Client: A glutamate on a helix of CopZ, a bacterial copper chaperone, marks the site for my nanobody, along with a neighboring strand.

The target sequence is: MTKTYNITGMKCQGCVNTVTEKLSAVKGVDKVQVDLENKQVTIEGKPWKWSLKRALKGTKFELGDEI

The starting nanobody is: QVQLVESGGGLVQPGGSLRLSCAASGSIFSMSIIGWYRQAPGKQRELVAHISSGGRTAYADSVKGRFTISRDNAKNTVYLQMNSLKPEDTAVYYCNEMPYYLTRITADDVPEYASWGQGTQVTVSS

Modelled complex:
Amino acid sequence: MTKTYNITGMKCQGCVNTVTEKLSAVKGVDKVQVDLENKQVTIEGKPWKWSLKRALKGTKFELGDEI
Amino acid sequence: QVQLVESGGGLVQPGGSLRLSCAASGSIFSMSIIGWYRQAPGKQRELVAHISSGGRTAYADSVKGRFTISRDNAKNTVYLQMNSLKPEDTAVYYCNEMPYYLTRITADDVPEYASWGQGTQVTVSS
Repeated sequence: MTKTYNITGMKCQGCVNTVTEKLSAVKGVDKVQVDLENKQVTIEGKPWKWSLKRALKGTKFELGDEI
Repeated sequence: QVQLVESGGGLVQPGGSLRLSCAASGSIFSMSIIGWYRQAPGKQRELVAHISSGGRTAYADSVKGRFTISRDNAKNTVYLQMNSLKPEDTAVYYCNEMPYYLTRITADDVPEYASWGQGTQVTVSS
């Protein structure tokens, strides 16, 4: 399954790297692709959205609505 | 735009070892995810390993346990240590920056890139 989410707080490549590291560690995630220009992240796999949100807890990034 | 340059290939006997290097040429602001690919004559290019900026790694089943990808961020360089080499590892090896991270390499995941480097030839023959 492939889902794309808006994500807030991303401004630079360092942010992209952090988001990638955090989301790739979530159980059920197979692929993480971050689009800095459009402020979006695409996830392949079967993770729960709640787990994705939790992975970003403590960062300045927030996972938004599914597109 | 940063160019990545492959080196370290050569001729080696089966069971031998080589270490490939993937080094940035020019200025580099970020090396987020680097993948090593290979292409044997008459075959499609395939992803063999990748590493994130934080050091997370994944390998194709065909090389798991024999190849190790690592990075030295101080030198802006990613390495591929290849041990227990087999004739079927014979190929031109390429590195490139990946637009996504894969938790496992399950298919020929080769993103469409604007360009590839010259690569470095690895030949494994008795």

How do they meet?

Consultant: Every structure and binding effect here is computed, and none is measured. Numbering is sequential along each chain, not by an antibody scheme. On the target's helix, that glutamate, E21, hydrogen-bonds with binder S52 and the G54 backbone in CDR2. Binder R56 hydrogen-bonds to target S24, while binder S30 and S53 meet target N17. CDR3 follows the strand, with backbone hydrogen bonds from binder Y101 to target V32 and binder T103 to target D30.

Client: What do the nanobody mutations S32G, P99T and T103A do together?

Consultant: They are predicted to strengthen binding, and this variant becomes the reference. A103 gives up threonine's side-chain hydrogen bonds to the backbone of target V29 and D30, but keeps its backbone bond and packing with D30. Binder positions 32 and 99 only graze the target before and after, while Y101 gains packing on target V32. No single mutation can take the credit.

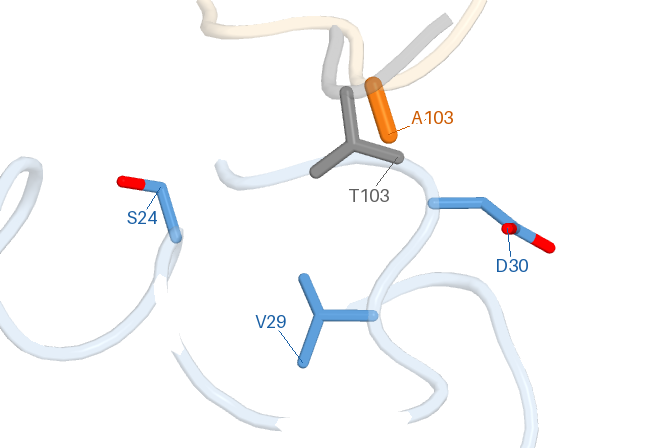
T103A is shown near target S24, V29 and D30, with the old side chain gray, the new one orange and target residues blue. Throughout, dashed lines are the polar contacts of just the one model drawn; the text counts only contacts that most of the models share.

Client: What about G32K, in CDR1?

Consultant: Predicted binding weakens, so glycine stays. Glycine brushes target N17, whereas lysine brushes Q13. Binder M31 gains contacts with both, but Y101 loses its packing on target V32, suggesting that the longer side chain shifts the fit.

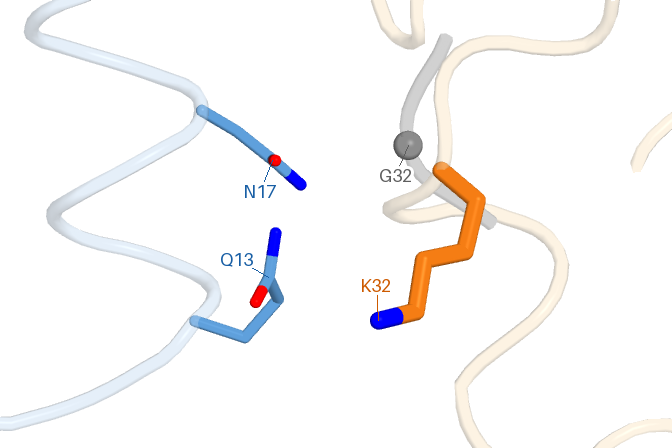
G32K is shown with target Q13 and N17.

Client: And R56L with Y101V?

Consultant: This pair is predicted to weaken binding greatly. In the reference, R56 lies against target E21, S24 and A25, and Y101 against target S24 and V32. The variant has no reliable placement, so its contacts are unknown, and either mutation could be responsible.

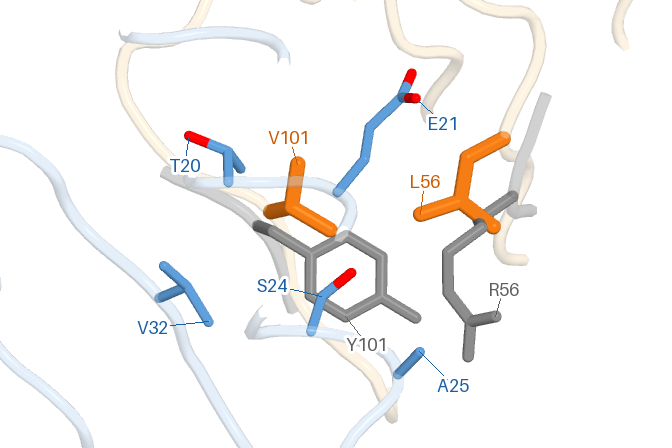
R56L and Y101V appear with target T20, E21, S24, A25 and V32.

Client: How do S53T, G54S and R56Q fare in CDR2?

Consultant: Binding is expected to be much weaker, with no dependable bound arrangement. The original residues all touch the target's helix, at N17, E21, S24 and A25. Polar replacements are apparently not enough to preserve that fit.

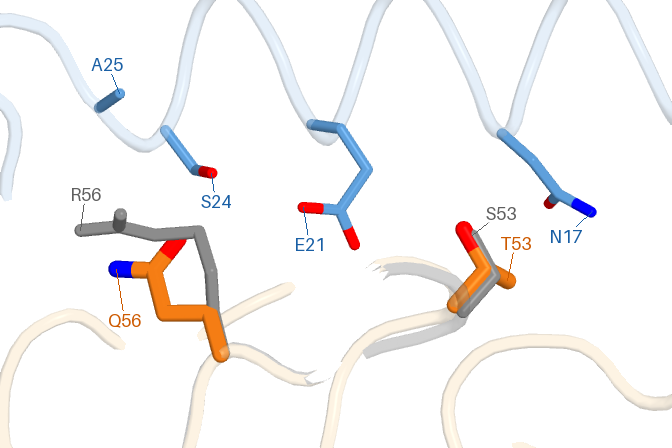
S53T and R56Q are drawn on the reference pose beside target N17, E21, S24 and A25.

Client: What does R56A do alone?

Consultant: It sharply weakens predicted binding and leaves the nanobody's position uncertain. Alanine has neither arginine's reach along the helix nor a side chain that can hydrogen-bond to target S24, which plausibly explains the loss.

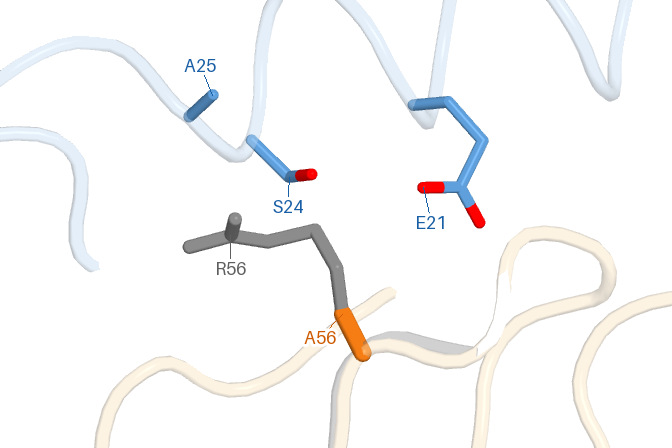
R56A is drawn on the reference pose beside target E21, S24 and A25.

Client: And G32R?

Consultant: It is predicted to weaken binding. Arginine only skims target Q13 and N17. As with lysine, binder M31 gains a backbone hydrogen bond to target N17 while Y101 loses packing on target V32. A long, positive side chain seems to find no useful partner here.

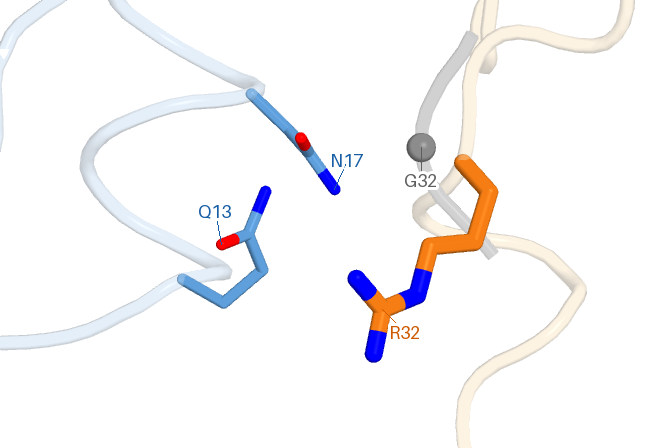
G32R appears beside target Q13 and N17.

Client: What happens with Y101A?

Consultant: Modelled binding is far weaker, and no convincing complex emerges. Alanine could in principle keep the backbone bond to target V32, so the result suggests that the ring's packing on target S24 and V32 matters in its own right.

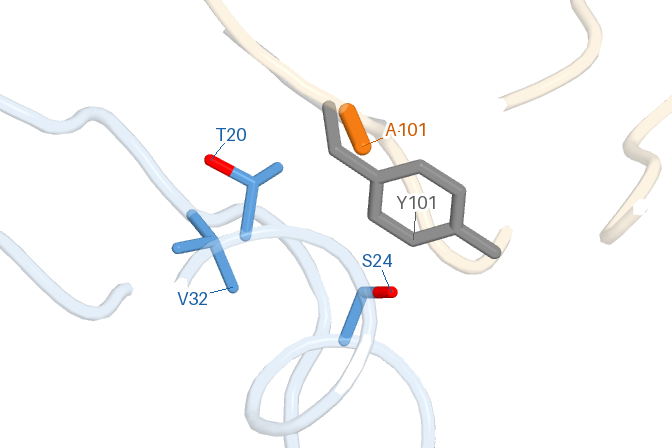
Y101A is shown with target T20, S24 and V32.

Client: Suppose R56K, T99V and L102Q come together?

Consultant: They are predicted to weaken binding severely, leaving the reference unchanged. Lysine keeps the charge but lacks arginine's broad hydrogen-bonding tip, and glutamine replaces a leucine resting on target K31. Binder T99 has only glancing contact with target Q33 and V34. Without a trustworthy pose or separate mutations, the cause stays open.

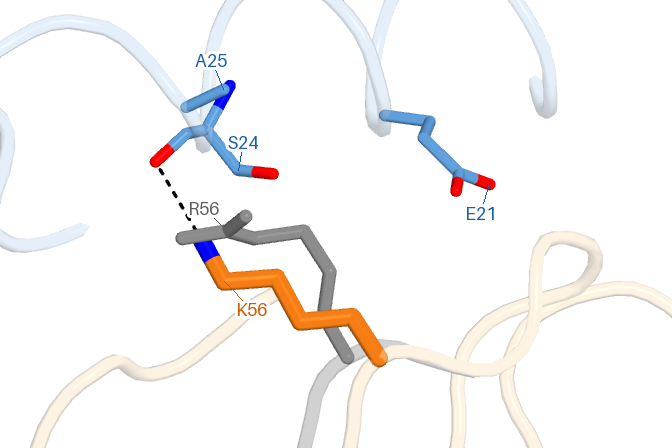
R56K appears with target E21, S24 and A25.

Client: How about R56Y?

Consultant: Predicted binding drops steeply, again without a settled pose. Tyrosine is large and can hydrogen-bond, but its rigid, neutral ring apparently cannot replace a flexible, positive arginine beside target E21 and S24.

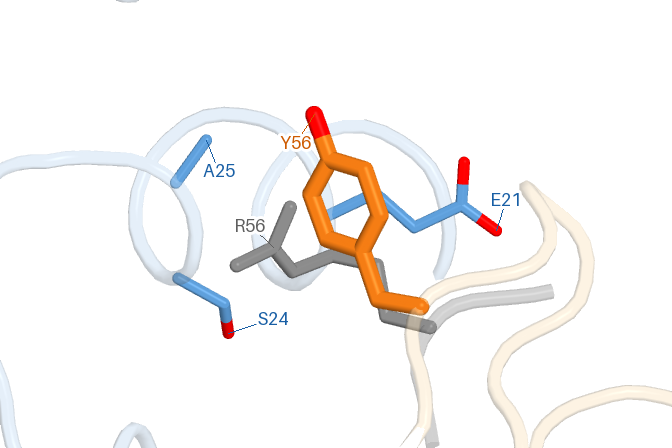
R56Y is shown near target E21, S24 and A25.

Client: And Y101W?

Consultant: It is predicted to strengthen binding, and W101 joins the reference. Tryptophan keeps tyrosine's packing on target S24 and V32 and the backbone bond to V32. Since the partners are unchanged, the gain may come from a broader ring covering the space between helix and strand more fully.

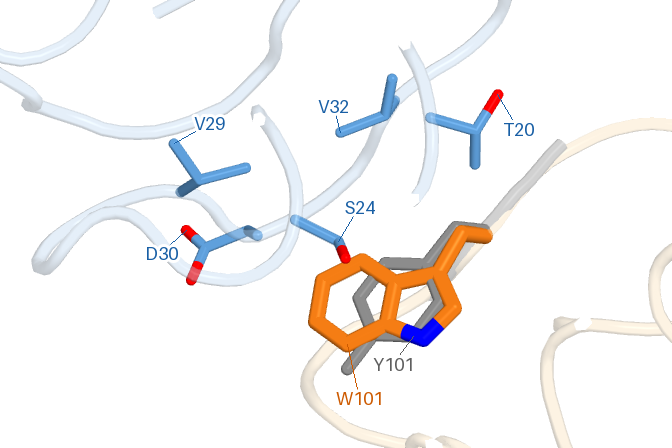
Y101W appears among target T20, S24, V29, D30 and V32.

Client: What follows from S53P with R56K?

Consultant: Computed binding weakens, so neither is kept. Proline rests on target N17 as serine does. Lysine still touches target S24 but loses arginine's hydrogen bonds to it and the packing on E21 and A25. Binder W101 also loses packing on target V32. Charge alone seems insufficient at position 56, though proline may share the blame.

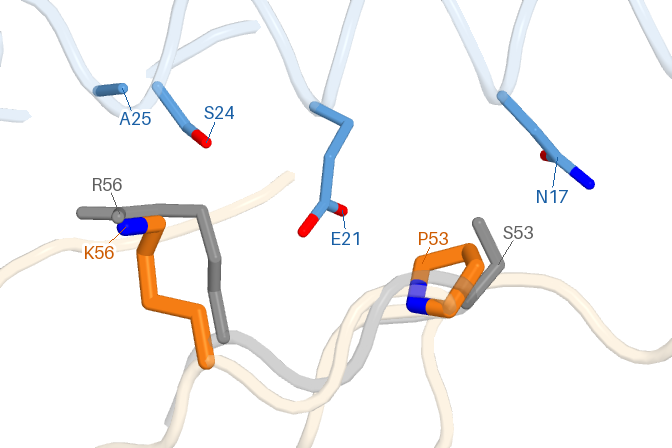
S53P and R56K are shown with target N17, E21, S24 and A25.

Client: What about L102W?

Consultant: This mutation is predicted to weaken binding greatly. Tryptophan lies against target K31 just as leucine does, but binder R56 loses packing on target S24, and W101 on target V32. The extra bulk probably disturbs how both loops sit.

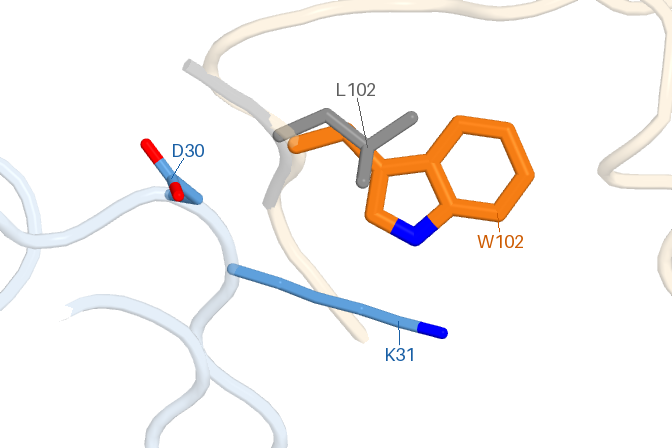
L102W appears beside target D30 and K31.

Client: And L102T with A114S?

Consultant: Predicted binding strengthens, and both enter the reference. T102 keeps the contact with target K31 and adds a hydrogen bond to the target's D30 backbone. Binder D109 forms a salt bridge with K31, and binder S53 gains hydrogen bonds to target E21, although R56 stops packing there. Position 114 makes no lasting contact either way, so the small, polar threonine is the likelier contributor, but its effect is not isolated.

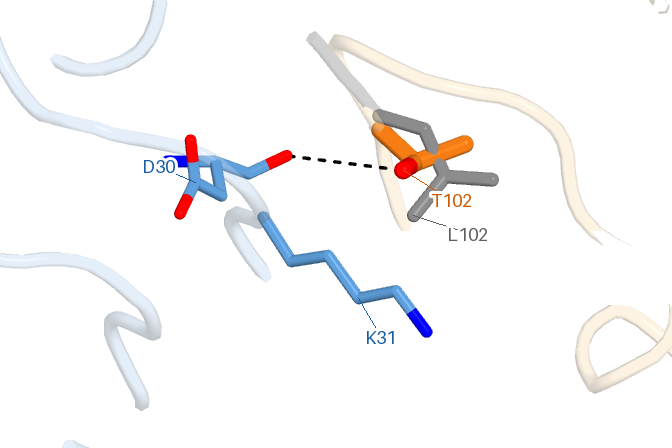
L102T is shown with target D30 and K31.

Client: What do G54W, E112D and Y113G do?

Consultant: Together they are predicted to strengthen binding, and all are carried forward. W54 trades glycine's backbone hydrogen bond to target E21 for packing on T20 and E21. Binder S30 gains a backbone hydrogen bond to target N17. Meanwhile, binder S52 loses its bond to E21, and S53 loses its backbone bond to E21 and its packing on N17. A broad ring against the helix may outweigh these losses, though positions 112 and 113, which have no steady target contact, could act through CDR3's shape.

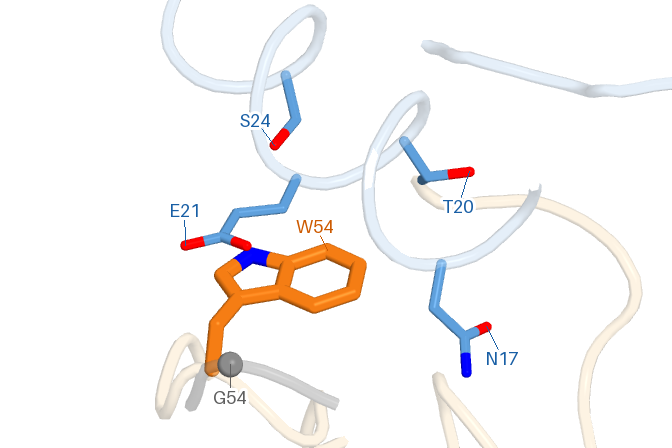
G54W appears with target N17, T20, E21 and S24.

Client: How does a variant with G32N, W54L and T102L compare?

Consultant: It is expected to bind far more weakly, so the reference stands. Binder N32 gains a hydrogen bond to target T20, and R56 and Y100 gain packing on target A25 and K31, respectively. However, L54 touches target E21 without reaching T20, and although L102 still meets K31, binder D109 loses its salt bridge. The losses seem to dominate, but their shares cannot be separated.

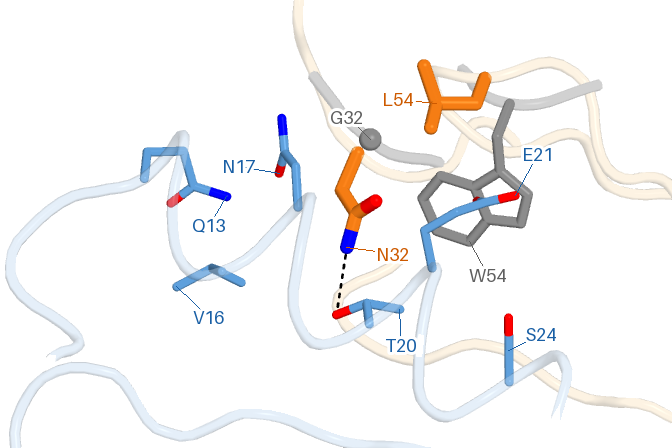
G32N and W54L are shown near target Q13, N17, T20 and E21.

Client: And T99N with W101F?

Consultant: The pair is predicted to weaken binding greatly, with no reliable pose, and is set aside. In the reference, W101 spans target T20, S24 and D30 while its backbone bonds to V32. Phenylalanine is smaller and lacks the polar group of tryptophan or tyrosine, which may matter. Replacing binder T99, at the fringe of target Q33 and V34, could also contribute.

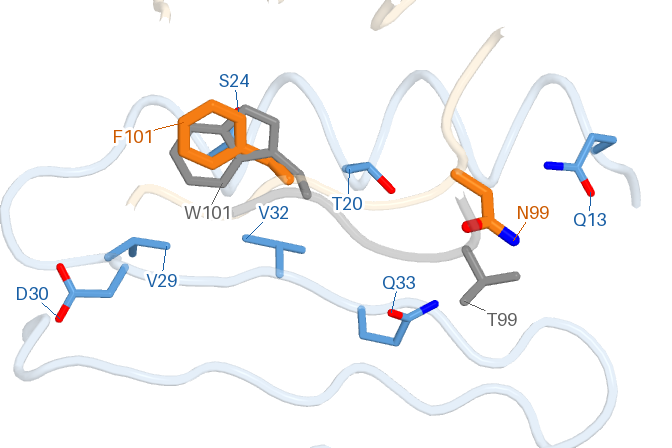
T99N and W101F appear with target T20, S24, D30, V32 and Q33.

Client: Which design is best overall?

Consultant: The reference carrying S32G, G54W, P99T, Y101W, L102T, T103A, E112D, Y113G and A114S. It is predicted to bind far more strongly than the start, with a confidently modelled interface.

Its sequence is: QVQLVESGGGLVQPGGSLRLSCAASGSIFSMGIIGWYRQAPGKQRELVAHISSWGRTAYADSVKGRFTISRDNAKNTVYLQMNSLKPEDTAVYYCNEMTYWTARITADDVPDGSSWGQGTQVTVSS

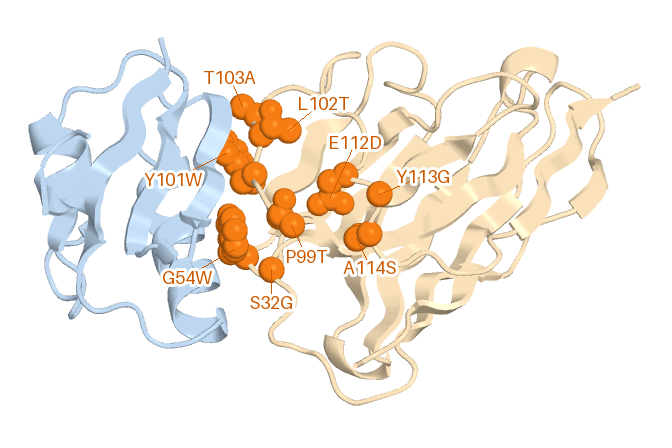
The final complex shows the target in pale blue and the binder in pale orange, with side chains that differ from the start as orange spheres.

Client: What does this target want from a binder?

Consultant: The predictions favor a CDR3 that pairs its backbone with the target's strand, through binder 101 to target V32 and binder 103 to target D30. They favor tryptophan at 101, between helix and strand, while alanine suffices at 103. Around target K31, the preferred combination is a compact threonine at binder 102 and a negative D109, with binder Y100 resting on target Q33. Along the helix, the best design lays W54 over target T20 and E21, and hydrogen-bonds the backbone of binder S30 to target N17.

The predictions also favor keeping arginine at binder 56: every variant replacing it fares worse, although it is not among the final design's steady contacts. They argue against long, positive side chains at binder 32, small ones at 101 and a bulky ring at 102.